# Shaping a nanobody against a Macrococcus DUF2922 protein

A glutamate projects from a helix of the target, a DUF2922 domain-containing protein from Macrococcus, and meets a pair of arginines on the starting nanobody. Small polar residues share that helix, and a hydrophobic patch lies alongside. No binder here has been made or tested: structures and outcomes alike are computed.

Target sequence: MKNLQMNFLTDTGKNYTFTVNQPKHDLTRETVLSVMESIVNSKYFITTAGVPVSIKSAKLVDKVETILFDLEEK

Starting nanobody: QVQLQESGGGLVQAGGSLRLSCAVSGSLSSFSVMDWYRQAPGKQRELVASLSSNDRARYADSVKGRFTITRDNAKNTVYLQMNSLKPEDTAVYYCHAVELRVGYENSLTEYWGQGTQVTVSS

This is the structural model for those sequences.
């Protein structure tokens, strides 16, 4: 299960992470930067942590679960 | 439903110019990003240019200073002006859009055109 996490610095000095679950395709670095630029330059993108003002990082997080036991299986 | 249609490809001599167009049918969100990609035979698809929703452009190093991405919102069309073309620019060029929707759940949707061939001869 892949999630795209885009991390910003806000105008209050806090981190804000914008997360998109299960993108269908891997995006290029340049396309992700353009998405993040669009967020930073939107005058109307306001979060509880403040307004994103600069780009910090982006990562694709791929989570793999290993089941140690499941008592509901026969 | 959003659809992307490229046009303007063709055969051109090295040193020449060509303008590609990508017509968008339907509506994209105000956070949408428009890109051009290309793929040469036997090679991986690569980004050529990316245009943010606030019209900030980014370019691959191989095309910087030669190519320009722009858009005309009134015509729902994105352009790629290609100047000083080289044989290594020969590829199928694809229009690509990324639509970001912000709401209760955030989503990111990609749209691809079918491609237009650009061939640069010596």
């Amino acid at each position: 299960m892949k999630n795209l996490q885009m991390n910003f610095l806000t105008d209050t000095g806090k981190n804000y992470t914008f997360t998109v679950n299960q993108p269908k395709h891997d995006l290029t670095r340049e396309t992700v930067l353009s998405v993040m630029e669009s967020i930073v330059n939107s005058k109307y993108f306001i979060t509880t942590a403040g307004v994103p003002v600069s780009i910090k990082s982006a990562k694709l997080v791929d989570k793999v679960e290993t089941i140690l036991f499941d008592l509901e299986e026969k | 439903q959003v659809q992307l249609q490229e046009s303007g490809g063709g055969l051109v001599q090295a040193g020449g110019s060509l303008r590609l167009s990508c017509a968008v049918s339907g509506s994209l969100s105000s956070f949408s990003v428009m890109d051009w990609y290309r793929q040469a035979p036997g090679k991986q698809r690569e980004l050529v240019a990316s245009l943010s929703s606030n019209d900030r452009a980014r370019y691959a190093d191989s095309v910087k200073g030669r190519f320009t991405i722009t858009r005309d919102n009134a015509k729902n069309t994105v352009y790629l002006q290609m100047n000083s073309l080289k044989p290594e620019d020969t590829a199928v060029y694809y229009c690509h859009a990324v639509e970001l929707r912000v709401g209760y759940e955030n989503s990111l949707t990609e749209y691809w055109g079918q491609g237009t061939q650009v061939t640069v001869s010596s």

Numbering runs sequentially along each chain rather than following an antibody scheme. Substitutions always belong to the binder, and each variant is built on the best design so far.

## 1. F31Y+S52G

Relative to the starting design, F31Y+S52G leaves the predicted association essentially unchanged. CDR1 position 31 makes no lasting contact with either ring. In CDR2, glycine gives up the serine's packing against target S34 and E37. New hydrogen bonds to target N41 may offset those lost at target T31. The starting design stays.

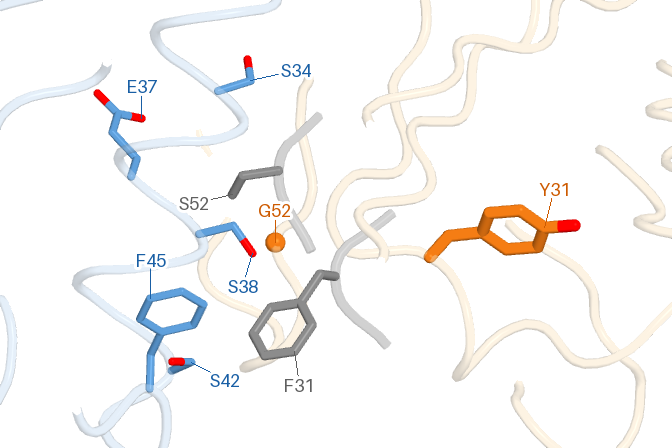
S52G and F31Y near target S34, E37, S38 and F45, with old side chains gray, new ones orange and target residues blue. Here and below, any dashes link polar atoms that lie close in one sampled model; only those that persist from model to model count as bonds in the text.

## 2. R58G+N106R+L108D

R58G+N106R+L108D probably binds far more loosely than the starting design, which is kept. The variant cannot be placed reliably, so only the old contacts guide us. CDR2's R58 forms a salt bridge with target E37, which glycine cannot do. In CDR3, N106 rests on target F18, and L108 on target V20 and L27, greasy surroundings that likely suit charges poorly.

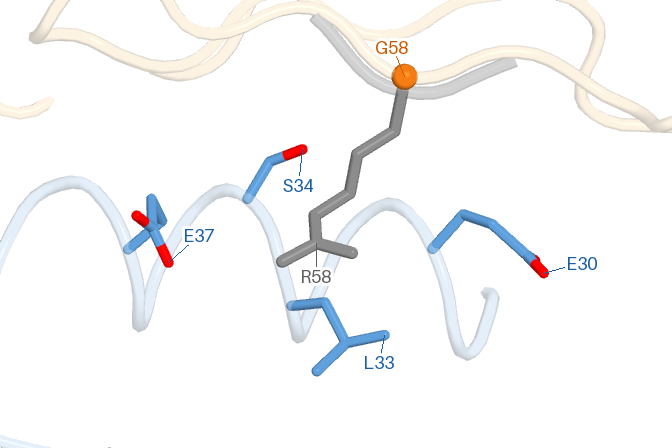
R58G laid onto the earlier design's pose, beside target L33 and E37.

## 3. D35V+H96K

Should the binder carry D35V+H96K, its predicted affinity falls sharply, and the pair is dropped. CDR1's D35 hydrogen-bonds to target T31, which CDR3's H96 only grazes. Valine cannot supply that bond, and lysine adds a positive charge nearby. Either might be responsible, as the new pose is uncertain.

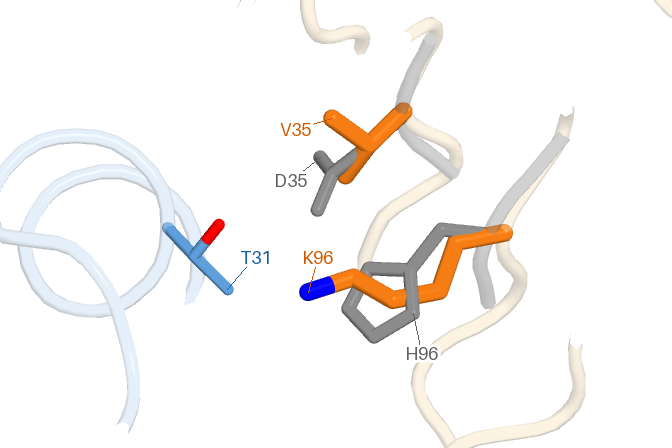
D35V and H96K around target T31.

## 4. S50Y+V98Y

The next change is S50Y+V98Y, and predicted binding declines. CDR2's S50 hydrogen-bonds to target S34, while CDR3's V98 brushes target T31 and V35. Two large rings may not fit so close to the helix, although no dependable pose confirms this. Neither is retained.

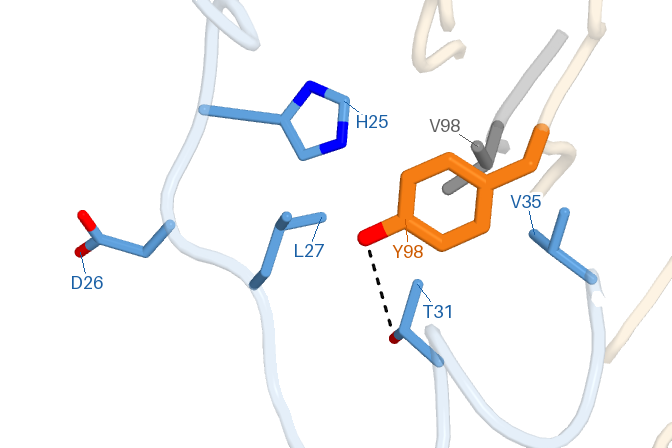
V98Y near target L27, T31 and V35.

## 5. V33T+D35E+S50R

Compared with the starting design, V33T+D35E+S50R weakens the predicted association and is set aside. Its placement is unresolved. Threonine adds polarity where CDR1's V33 lies against target S34 and V35. Glutamate and arginine lengthen side chains that already reach target T31 and S34, and may overshoot those hydrogen-bond partners.

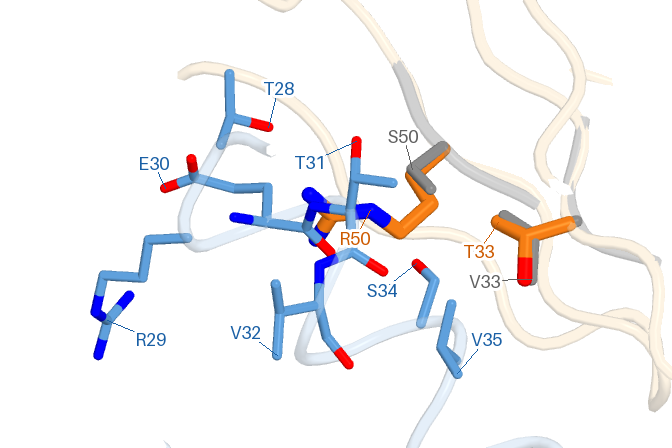
S50R and V33T laid onto the earlier design's pose, near target E30, S34 and V35.

## 6. R56K+T109E

R56K+T109E is predicted to bind more tightly and becomes the best design so far. In CDR2, lysine still lies against target E37 but lacks the arginine's salt bridge, and binder N54 now hydrogen-bonds to that glutamate. CDR3 position 109, previously out of steady contact, just reaches target K24. Charge attraction there may help, but the contacts do not settle which substitution matters.

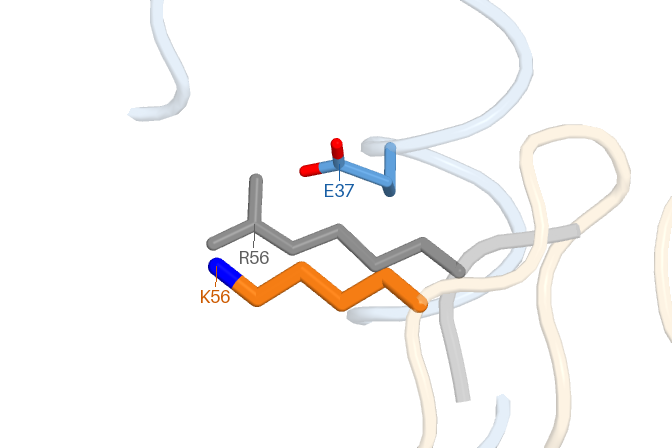
R56K beside target E37.

## 7. V33A+S53T+N54S

With V33A+S53T+N54S, expected affinity rises again, and all three are carried forward. CDR2's T53 keeps the serine's backbone and side-chain hydrogen bonds to target S38 and adds packing, plausibly through its methyl group. Binder S54 lets go of target E37 but stays against N41. Alanine at 33 touches the helix only lightly, while binder S32 and V98 settle onto target V35, suggesting that a smaller residue lets its neighbours approach.

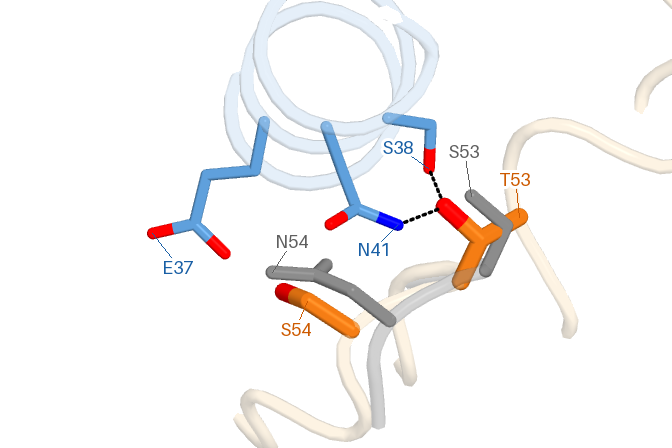
N54S and S53T with target E37, S38 and N41.

## 8. S32Q+R58S+L100M

The binder next receives S32Q+R58S+L100M, and modelled binding worsens, so variant 7 stands. Each substitution sheds packing: CDR1's Q32 with target V35, CDR2's S58 with target L33, and CDR3's M100 with target F45. A backbone hydrogen bond between binder N106 and target N21 also disappears. New contacts from binder F31 to target I39, S42 and F45 apparently do not compensate.

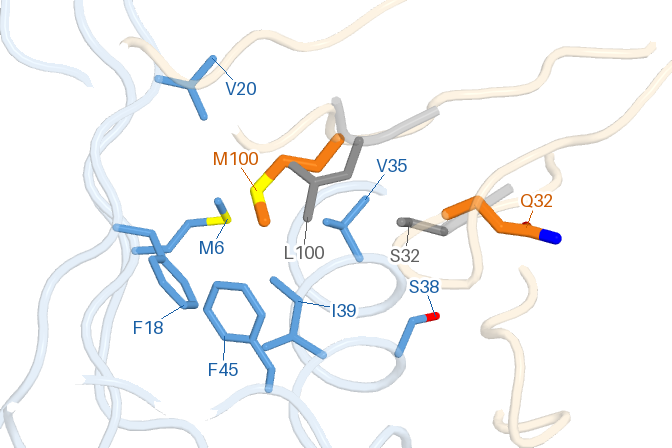
L100M and S32Q among target F18, V35, S38, I39 and F45.

## 9. A33L+D35I+S50N

Against the best design so far, A33L+D35I+S50N greatly weakens the predicted association and is discarded. No trustworthy pose emerges. Leucine adds bulk beside the helix, isoleucine cannot reproduce D35's hydrogen bond to target T31, and asparagine changes the reach toward target S34. Crowding and lost polar pairing are both plausible causes.

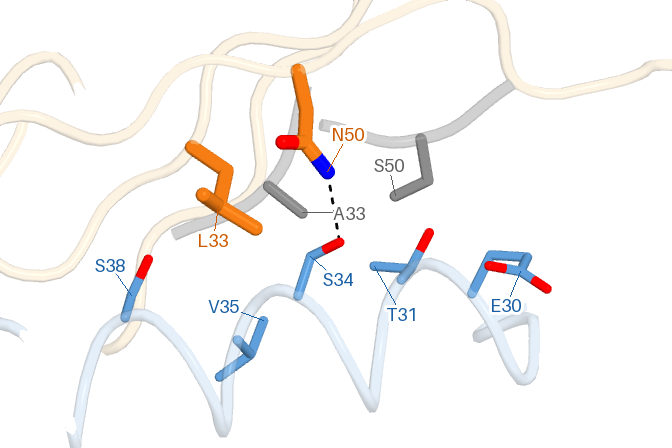
A33L and S50N facing target T31, S34 and V35.

## 10. D35N+S52F+E110Y

D35N+S52F+E110Y is probably a much looser binder and is not kept. CDR3's Y110 replaces a glancing contact at target K24 with broad packing and hydrogen bonds around target D26 and L27. However, binder N35 loses the hydrogen bond to target T31, and F52 loses the one to target E37. Framework Y37 and L47 also leave target T28. New contacts at the edge seem a poor trade for these central ones.

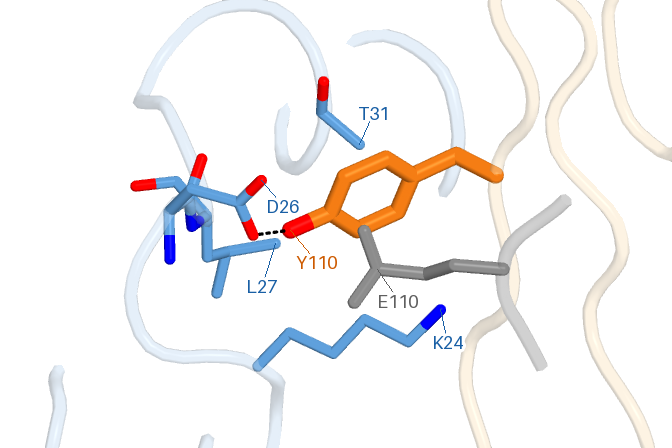
E110Y with target K24, D26, L27 and T31.

## 11. D35N+S52D+L100D

If the binder carries D35N+S52D+L100D, its computed affinity drops steeply, so variant 7 remains. With the pose undetermined, chemistry offers only suggestions. Aspartate at 52 could repel target E37, the serine's hydrogen-bond partner. Aspartate at 100 puts a charge where leucine nestles among target F18, I39 and F45, and D35N may again disturb the bond to target T31.

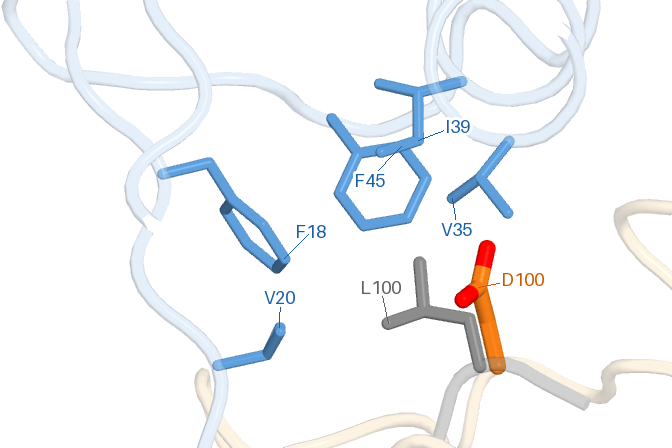
L100D laid onto the earlier design's pose, among target F18, I39 and F45.

## 12. S50A+S54G+L100R

The substitutions S50A+S54G+L100R bring a large decline in predicted binding and are abandoned. The binding geometry is unclear. Alanine removes the hydroxyl that bonds to target S34, and glycine trims a residue resting on target N41. Arginine brings a positive charge to the hydrophobic patch, which may welcome it no more than a negative one.

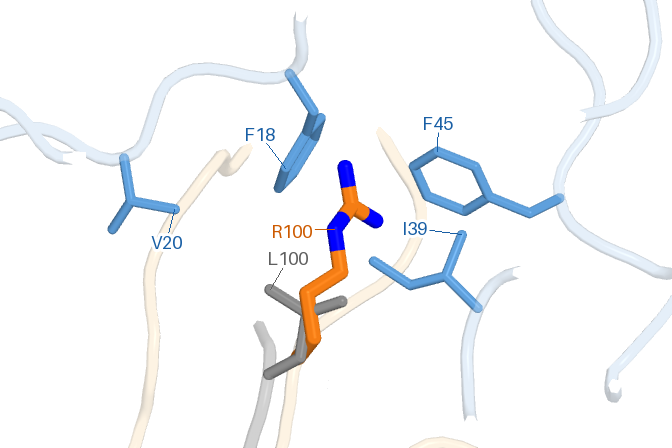
L100R near target F18, V20, I39 and F45.

## 13. S50A+T53P

Relative to the best design so far, S50A+T53P weakens the modelled association and is not adopted. Binder A50 still touches target E30 but loses the hydrogen bond to target S34. Proline, with neither a hydroxyl nor a backbone NH, rests on target S38 without the threonine's hydrogen bonds. The remaining packing appears unable to replace these polar links.

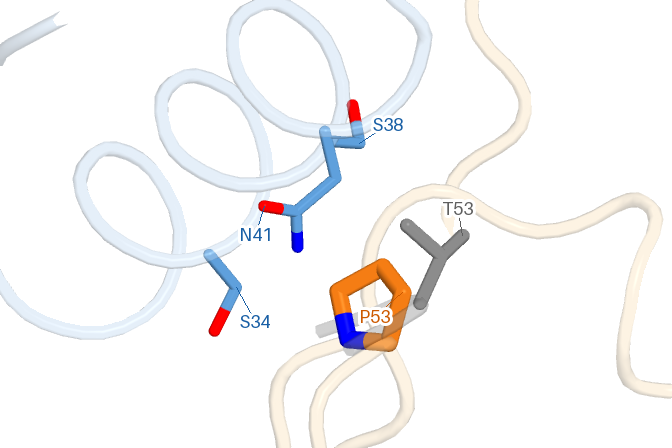
T53P beside target S34, S38 and N41.

## 14. A33S+D35H+S50Q

A33S+D35H+S50Q is expected to bind far less tightly, leaving variant 7 in place. All three new side chains can hydrogen-bond, yet the variant finds no convincing position. Histidine and glutamine are larger than the residues that pair with target T31 and S34, so length and shape probably matter as well as polarity.

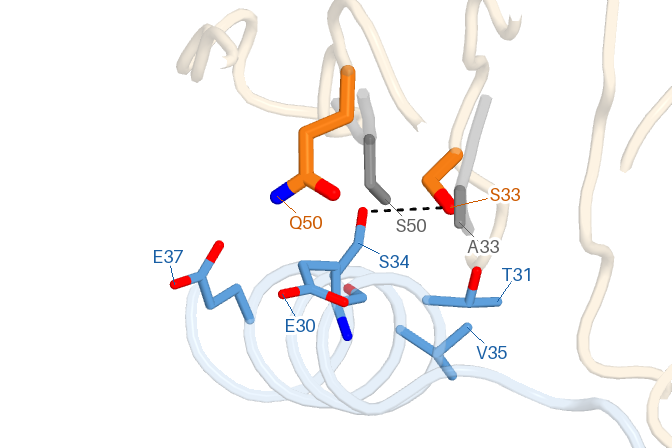
S50Q and A33S near target E30, T31, S34 and V35.

## 15. S32A+R58H+L108V

Given S32A+R58H+L108V, the binder's predicted affinity rises, and this becomes the best design so far. In variant 7, R58 touches target E30 and L33 but no longer pairs with E37. Histidine keeps that packing and hydrogen-bonds to E37, a plausible though unisolated source of the gain. Binder A32 preserves packing with target V35 and the backbone bond to S38, which needs no hydroxyl. Binder V108 still meets target V20, and V102 gains target F18, although L100 leaves target F45.

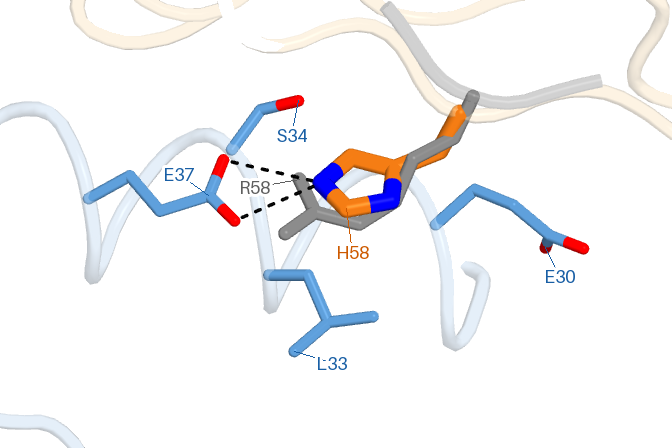
R58H with target E30, L33, S34 and E37.

## 16. A33H+K56Y+E105N

The change A33H+K56Y+E105N produces a steep decline in predicted binding, and variant 15 is retained. No reliable complex is available to explain it. Histidine may crowd the helix where alanine barely reaches, and tyrosine removes a positive charge beside target E37. CDR3's E105 only skims target N21, so its contacts say little.

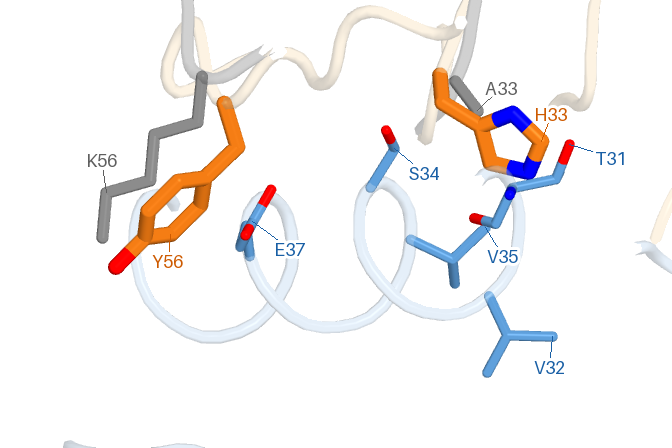
A33H and K56Y laid onto the earlier design's pose, near target S34, V35 and E37.

## What this target wants from a binder

The best design overall is variant 15, which carries S32A+V33A+S53T+N54S+R56K+R58H+L108V+T109E. It is predicted to bind far better than the start, with moderate confidence in the modelled interface.

Final nanobody: QVQLQESGGGLVQAGGSLRLSCAVSGSLSSFAAMDWYRQAPGKQRELVASLSTSDKAHYADSVKGRFTITRDNAKNTVYLQMNSLKPEDTAVYYCHAVELRVGYENSVEEYWGQGTQVTVSS

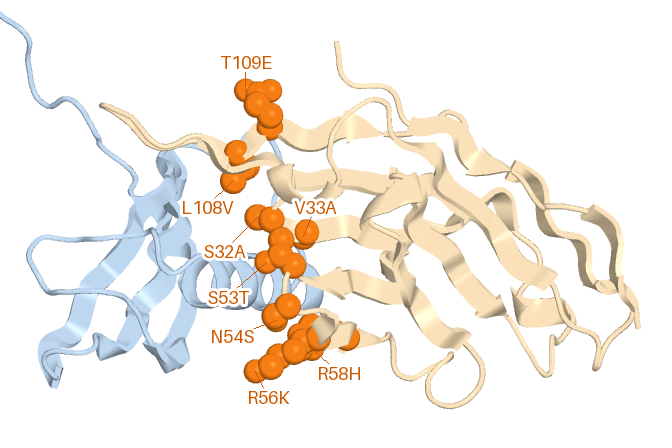
The final complex, target pale blue and binder pale orange, with side chains that differ from the start as orange spheres.

Because substitutions always come in groups, the lessons for single positions are inferences. Along the target helix, the predictions favor short, well-placed hydrogen-bonding side chains: binder D35 for target T31, S50 for target S34 and T53 for target S38. Every variant that replaces D35 or S50 is predicted to bind worse. Alanine suits binder positions 32 and 33, while K56 and H58 suit target E37, where a salt bridge appears unnecessary.

Beside the helix, the predictions favor aliphatic CDR3 residues: L100 on target I39, V102 on target F18 and V108 on target V20. Binder N106 adds hydrogen bonds to the target strand's backbone, and framework Y37 and L47 cover target T28. They disfavor bulk at binder positions 33, 50 and 52, proline at 53, and charge at 100 or 108.